Engineer: The target is a DUF4810 domain-containing protein from a Myxococcales bacterium.

Target sequence: MKLDPRSGSLGSSCRLALAVALALTLGCAGLSDDLRHARRSYAAAAYEDALTWLVAVEGDIPAATPAQQATWHYLRGMTEYRLGHRGEARHYLALAHVIGGERGVGLQPEWRRTLAITLAELSSELPGSTEP

Starting minibinder: SLMDELVDAADTPEAGSEIMRAVLRQRAAMQDLQEELAALGQGPDSPAYQEAQEGKDYLQQIIDRLNEKARQ

A model of the two together, with the target as the first chain:
Amino acid sequence: MKLDPRSGSLGSSCRLALAVALALTLGCAGLSDDLRHARRSYAAAAYEDALTWLVAVEGDIPAATPAQQATWHYLRGMTEYRLGHRGEARHYLALAHVIGGERGVGLQPEWRRTLAITLAELSSELPGSTEP
Amino acid sequence: SLMDELVDAADTPEAGSEIMRAVLRQRAAMQDLQEELAALGQGPDSPAYQEAQEGKDYLQQIIDRLNEKARQ
């Protein structure tokens, strides 16, 4: 039996689609790995890609740890902020602040500073206002 | 096509999220493979690197379609 290299190349795309379908049946997702990818995309200024990750895992966040919840809300809020979605940014950043609490659980020290600065900027605007 | 069927399977928010997570993880795996290939001296001109790139481009089309559907 000889293997056909072209058959293997074409089969790669089909096998990728099948692997995606099979992964859906395995269940347990590595939420911390998914959040790491979102963070890397955000740090690389790939904000639409970061948003795609964050939306994809949103359904898992209510059952996540408080640290993961705070991380997710911070990244979601900052990503929305960078994309110009200021109402959404204020919403998610406010929740990140509440969930992180006084200790800033799930929020790196530099994120806590950025969160405070960004929320102050966003709070200087009228809530829910449409820009002229 | 298989892409059309995968996108069509995203008929609830939960199914759409699960499919998107799987697609994103496979794209991340292809990126990791490209980085490993490059570390071994097989850069963008090598067949293995290009094959991984084709996989990433295919997965990106699925991501774009899933995002487009989610906005409707």
């Amino acid at each position: 039996m000889k293997l056909d290299p072209r058959s293997g190349s074409l089969g790669s795309s089909c096998r990728l689609a099948l692997a995606v379908a099979l992964a859906l049946t395995l269940g347990c997702a590595g939420l911390s790995d998914d959040l790491r990818h979102a963070r890397r995309s955000y740090a690389a200024a790939a904000y639409e890609d970061a948003l795609t990750w964050l939306v994809a895992v949103e359904g898992d966040i209510p059952a996540a740890t408080p640290a993961q919840q705070a991380t997710w809300h911070y990244l979601r809020g900052m990503t929305e902020y960078r994309l110009g979605h200021r109402g959404e940014a204020r919403h998610y950043l406010a929740l990140a602040h509440v969930i992180g609490g006084e200790r800033g659980v799930g929020l790196q020290p530099e994120w806590r500073r950025t969160l405070a600065i960004t929320l102050a900027e966003l709070s200087s605007e009228l809530p829910g206002s449409t820009e002229p | 096509s298989l892409m059309d069927e995968l996108v069509d399977a995203a008929d609830t928010p939960e199914a759409g999220s699960e499919i998107m997570r799987a697609v994103l993880r496979q794209r991340a795996a292809m990126q990791d493979l490209q980085e490993e290939l490059a570390a071994l001296g097989q850069g963008p001109d090598s067949p293995a690197y290009q094959e991984a790139q084709e996989g990433k481009d295919y997965l990106q089309q699925i991501i774009d379609r899933l995002n487009e559907k989610a906005r409707q």

All structures and binding outcomes here are computed predictions, not measurements.

What happens with the binder edits L24A and M30P?

Analyst: Predicted affinity decreases sharply. In the starting design, these helix 2 residues both meet the target, L24 at T52 and W53, and M30 at L16. The edited binder has no reliable pose. Alanine removes hydrophobic surface and proline tends to break helices, so either could be responsible.

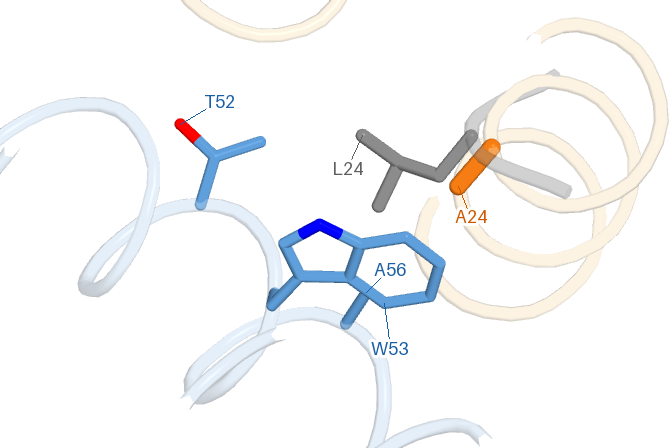
Binder edit L24A is overlaid on the earlier pose near target T52, W53 and A56, with the old side chain gray, the new one orange and target residues blue. Throughout, dashed lines are the polar contacts of just the one model drawn; only those that persist from model to model count as bonds in the text.

Engineer: What about R27K with L59Y?

Analyst: This is a far poorer predicted binder. In the template, still the starting design, R27 on helix 2 forms a salt bridge with target D49, and L59 on helix 3 grazes target V20. The new design cannot be placed with confidence, and the pair alone cannot tell us which edit matters.

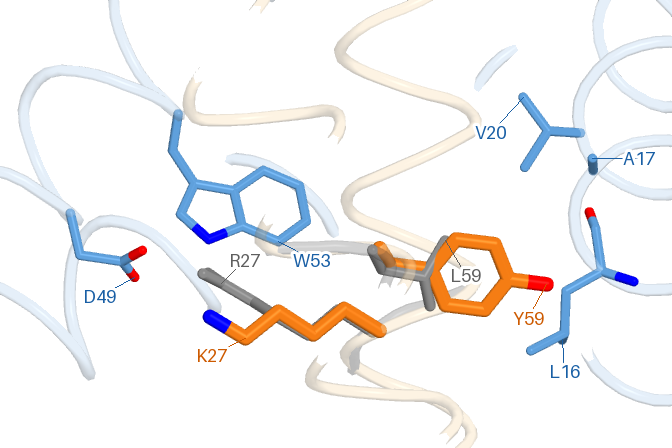
Binder edits R27K and L59Y are overlaid on the earlier pose, with target L16, V20, D49 and W53.

Engineer: And L59A alone?

Analyst: It is predicted to be very damaging. Binder L59 only brushes target V20, yet alanine leaves no dependable pose. So faint a contact hardly explains the loss; perhaps the leucine supports the binder's own fold.

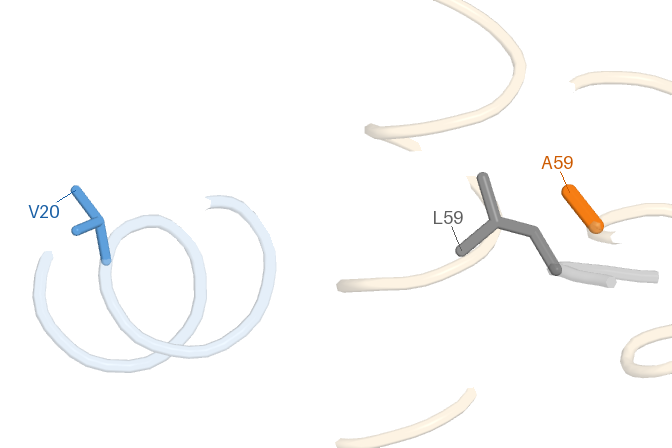
Binder edit L59A is shown with target V20.

Engineer: How does R27K do by itself?

Analyst: Predicted affinity increases, and this design becomes the template. Lysine keeps the positive charge and the salt bridge to target D49. The pose shifts, so binder D32 gains a salt bridge to target R40 while binder S17 leaves target A56. This suggests that L59Y is the harmful member of the earlier pair.

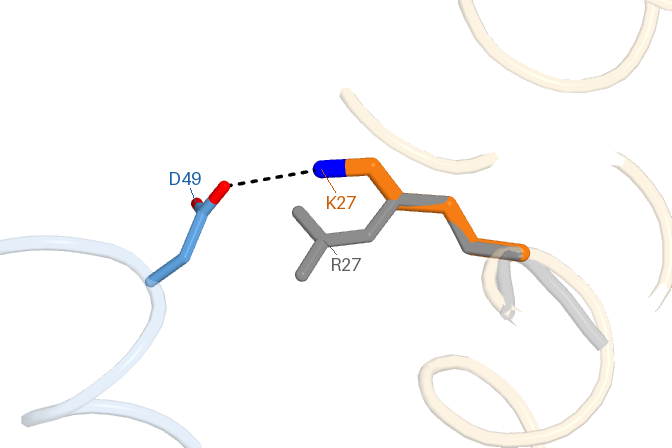
Binder edit R27K is shown with target D49, the old binder overlaid on the new pose.

Engineer: What comes of D4F and R25T?

Analyst: The calculation strongly disfavors them, and the pose becomes uncertain. In the template, D4 on helix 1 has no stable target contact, whereas R25 on helix 2 pairs with target D34 and lies against target A29 and W53. Short, neutral threonine cannot replace that salt bridge, a plausible cause, though D4F may contribute.

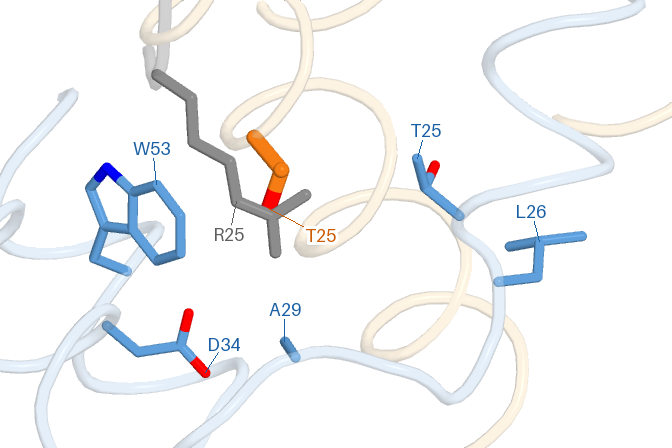
Binder edit R25T appears with target A29, D34 and W53.

Engineer: Suppose the edits are A22E and L24I.

Analyst: Predicted affinity falls steeply, with no convincing pose. On the template's helix 2, A22 skims target L22 and T25, and L24 rests on target T52 and W53. Glutamate may bring charge too near a nonpolar patch, or isoleucine, which branches close to the backbone, may fit less well than leucine.

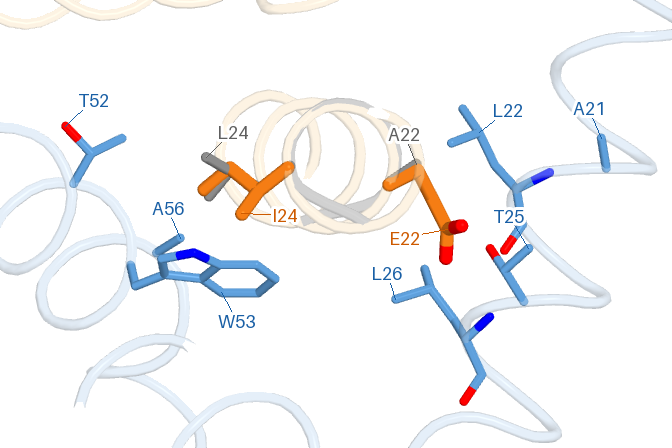
Binder edits A22E and L24I are overlaid on the earlier pose near target L22, T25, T52 and W53.

Engineer: What about S1F and E5A, at the binder's N-terminal end?

Analyst: They give a much poorer predicted binder. Neither original residue holds a steady target contact, yet the design loses its well-defined pose. The contacts do not explain this.

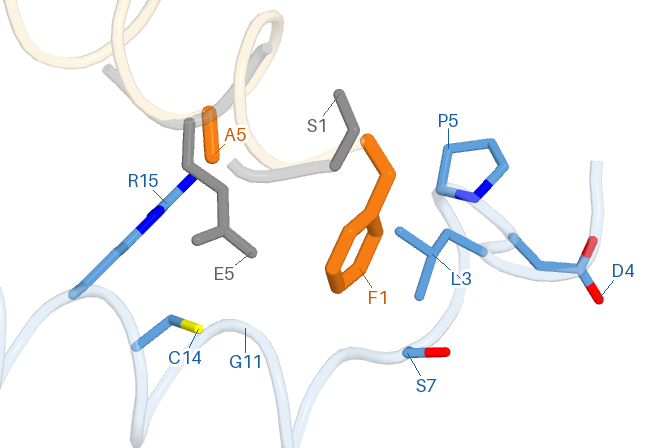
Binder edits S1F and E5A are overlaid on the earlier pose near target L3, P5, C14 and R15.

Engineer: How do Q26A and K27R fare together?

Analyst: The pair is favored by the calculation and becomes the template. On helix 2, Q26 has no lasting contact in the outgoing template, while A26 lightly touches target A19. Restored R27 keeps the bridge to target D49. As the pose moves, binder Y58 settles on target L16, and binder D32 loses target R40.

This design differs from the start only by Q26A, so that edit is predicted to help on its own. Alanine's preference for helices may be the reason.

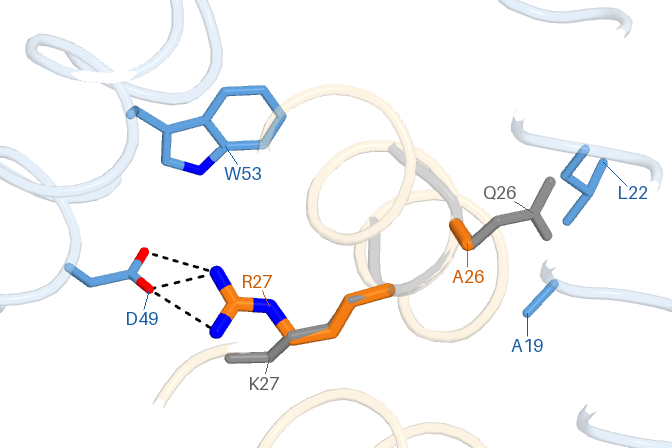
Binder edits Q26A and K27R appear in the new pose with target A19, L22, D49 and W53.

Engineer: What do R21Y and L24Y do?

Analyst: Predicted affinity decreases greatly. The template's R21, on helix 2, forms salt bridges with target D34 and D60 and lies against A56 and V57. Binder Y21 instead hydrogen-bonds to target D34 and contacts W53 and A56. Binder Y24 retains target T52 and W53 and adds a hydrogen bond to D49.

In the shifted pose, binder D32 bridges to target R36 and R40, but binder M20 loses target T52 and A56. The new contacts apparently cannot repay the lost charge pairing and packing.

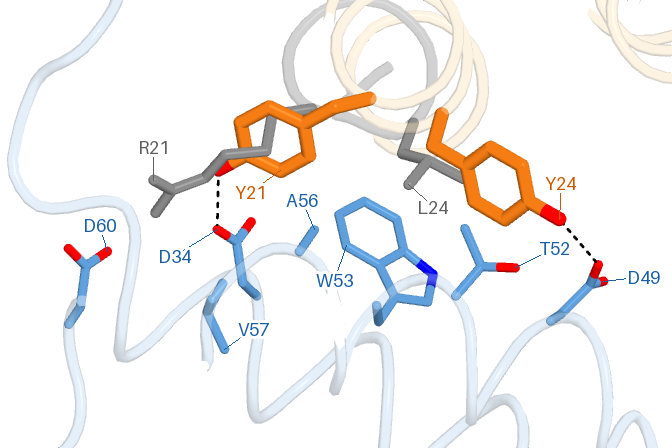
Binder edits R21Y and L24Y are shown among target D34, D49, T52, W53 and D60.

Engineer: And L2I with R27L?

Analyst: That combination is predicted to be severely damaging, leaving no trustworthy pose. In the template, L2 on helix 1 leans on target L16, and R27 pairs with target D49. Leucine cannot form that salt bridge, although the altered shape at binder position 2 could also matter.

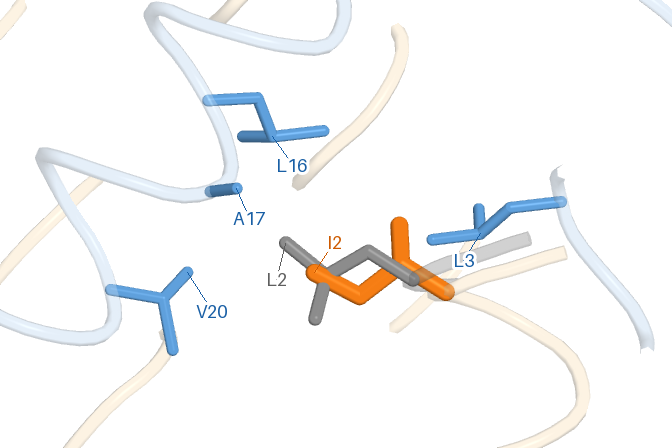
Binder edit L2I appears with target L3, L16, A17 and V20.

Engineer: What is the result of A28L and E51Q?

Analyst: It is a poorer predicted binder. On helix 2, A28 contacts target H37, and leucine also reaches W53. On helix 3, E51 grazes target R15, while glutamine grazes S13 and C14. The pose shifts, adding contacts with target A56 and L26 but separating binder Y58 from target L16. These exchanges do not single out a cause.

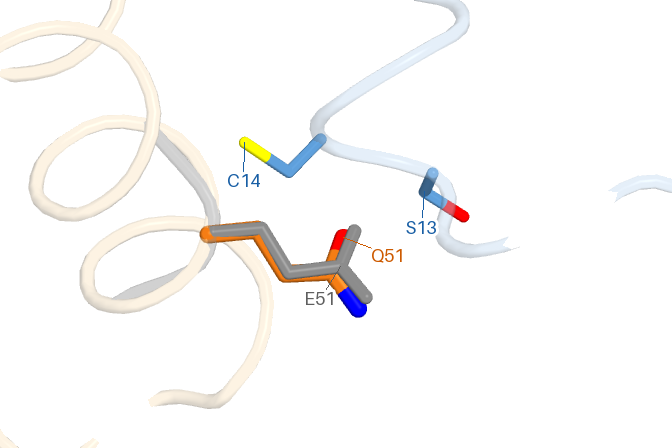
Binder edit E51Q appears in the new pose with target S13 and C14.

Engineer: How about G55R?

Analyst: The calculation disfavors it heavily. Neither glycine nor arginine at this helix 3 position makes a persistent target contact, so the contacts offer no explanation. A large charged side chain might disturb the binder's own packing.

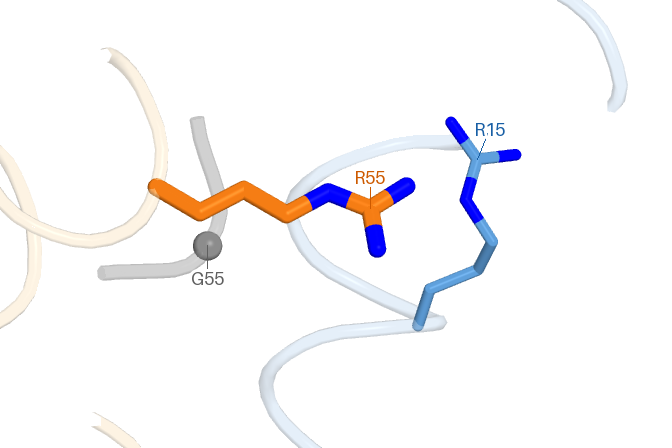
Binder edit G55R is shown with target R15.

Engineer: What follows from E51R and N67H?

Analyst: Predicted affinity decreases. On helix 3, N67 hydrogen-bonds to target T52, and histidine keeps that bond while adding packing. Binder R51 loses the glancing contact that E51 has with target R15. Reversing the charge near an arginine may be unfavorable, but neither edit is isolated.

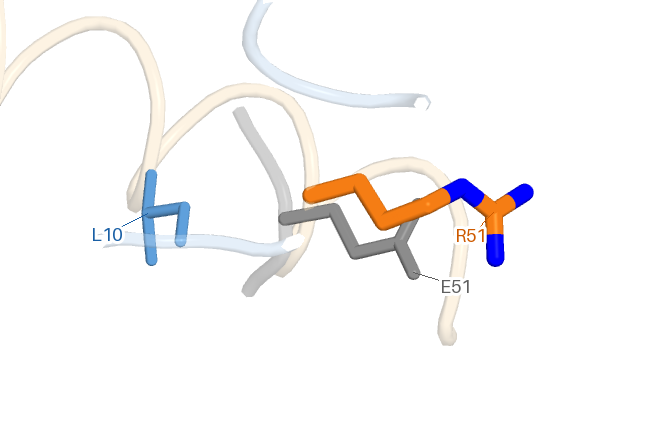
Binder edit E51R is shown with target L10.

Engineer: And R21F combined with R27Y?

Analyst: This design is a far poorer predicted binder, without a credible pose. The template's R21 pairs with target D34 and D60, and its R27 with target D49. Neutral aromatic rings cannot complement those charges, which probably accounts for the loss.

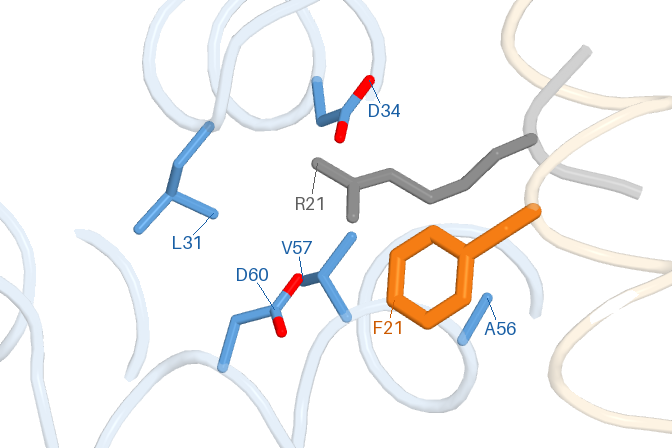
Binder edit R21F appears with target L31, D34, A56, V57 and D60.

Engineer: What about A28M and E51L?

Analyst: They are predicted to be damaging. Binder M28 contacts target H37 just as alanine does, while binder L51 gives up the faint contact with target R15. The pose moves, and binder Y58 leaves target L16. Every design replacing binder E51 has fared worse, hinting that its negative charge helps, though each carries another edit.

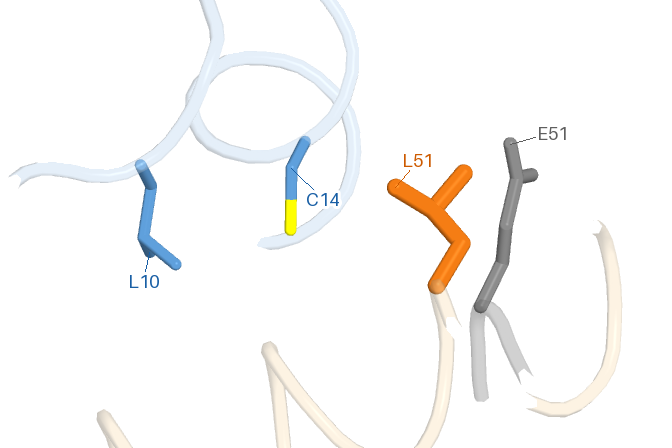
Binder edit E51L is shown with target L10 and C14.

Engineer: Does A29M change anything?

Analyst: It is predicted to be tolerated, with about the same affinity, and is not carried forward. Binder A29 on helix 2 has no regular target partner, whereas methionine reaches target A21. An added contact need not bring a predicted gain.

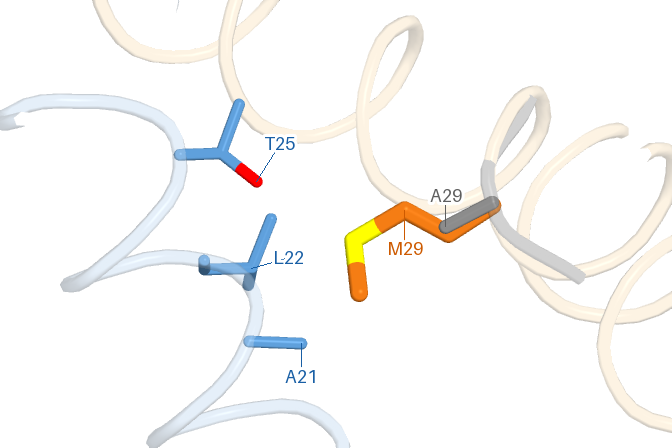
Binder edit A29M appears with target A21, L22 and T25.

Engineer: How do A28V and E54Y fare?

Analyst: They are predicted to be advantageous, and both enter the template. Binder V28 keeps alanine's contact with target H37 and adds W53. Position 54 on helix 3 has no steady target contact before or after. The pose shifts, and binder Y58 again leaves target L16, so that contact seems dispensable.

Compact valine may fit well against the target's rings. However, leucine reaches the same residues in a disfavored design, and E54Y could act indirectly, so neither edit alone gets the credit.

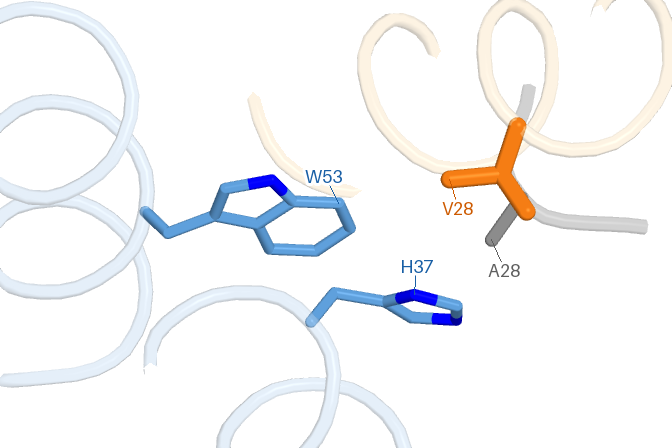
Binder edit A28V is shown with target H37 and W53.

Engineer: What does R27Y do alone?

Analyst: Predicted affinity drops sharply. Binder R27 forms a salt bridge with target D49, while tyrosine finds no stable target contact. Since lysine also supports that bridge and the leucine design fares badly, positive charge seems to be what this position needs.

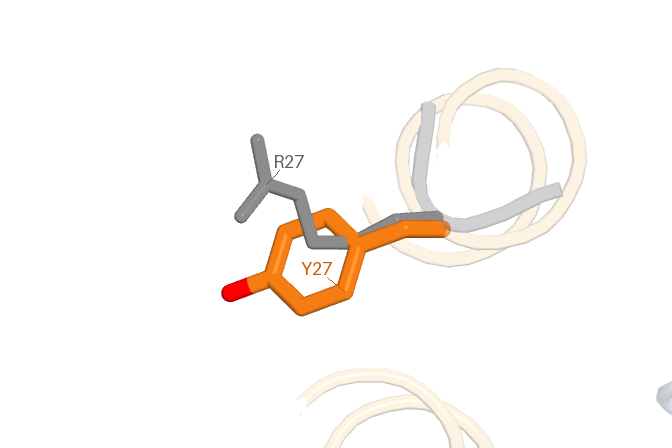
Binder edit R27Y is shown with the old binder overlaid on the new pose and no target residue close enough to draw.

Engineer: Which design is best overall?

Analyst: The one carrying Q26A, A28V and E54Y, a far better predicted binder than the start, with a confidently modelled interface.

Final sequence: SLMDELVDAADTPEAGSEIMRAVLRARVAMQDLQEELAALGQGPDSPAYQEAQYGKDYLQQIIDRLNEKARQ

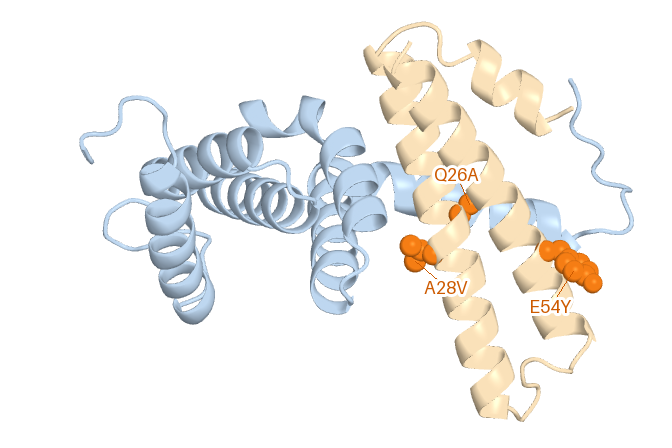
The whole final complex shows the target in pale blue and the binder in pale orange, with side chains that differ from the start as orange spheres.

Engineer: What does this target want from a binder?

Analyst: The predictions favor a helix 2 that combines positive charges with hydrophobic packing. Binder R21 pairs with target D34 and D60, binder R25 with target D34, and arginine or lysine at binder position 27 with target D49.

Among those charges, binder M20 covers target T52 and A56, binder L24 covers target T52 and W53, and binder V28 meets target H37 and W53. Alanine is favored at binder position 26. From helix 3, N67 adds a hydrogen bond to target T52.

The calculation disfavors designs that neutralize those arginines, replace binder L24 or E51, or put proline in helix 2, though much of that evidence comes from paired edits. It also favors keeping binder G55 and L59, where substitutions bring large predicted losses despite little or no contact with the target.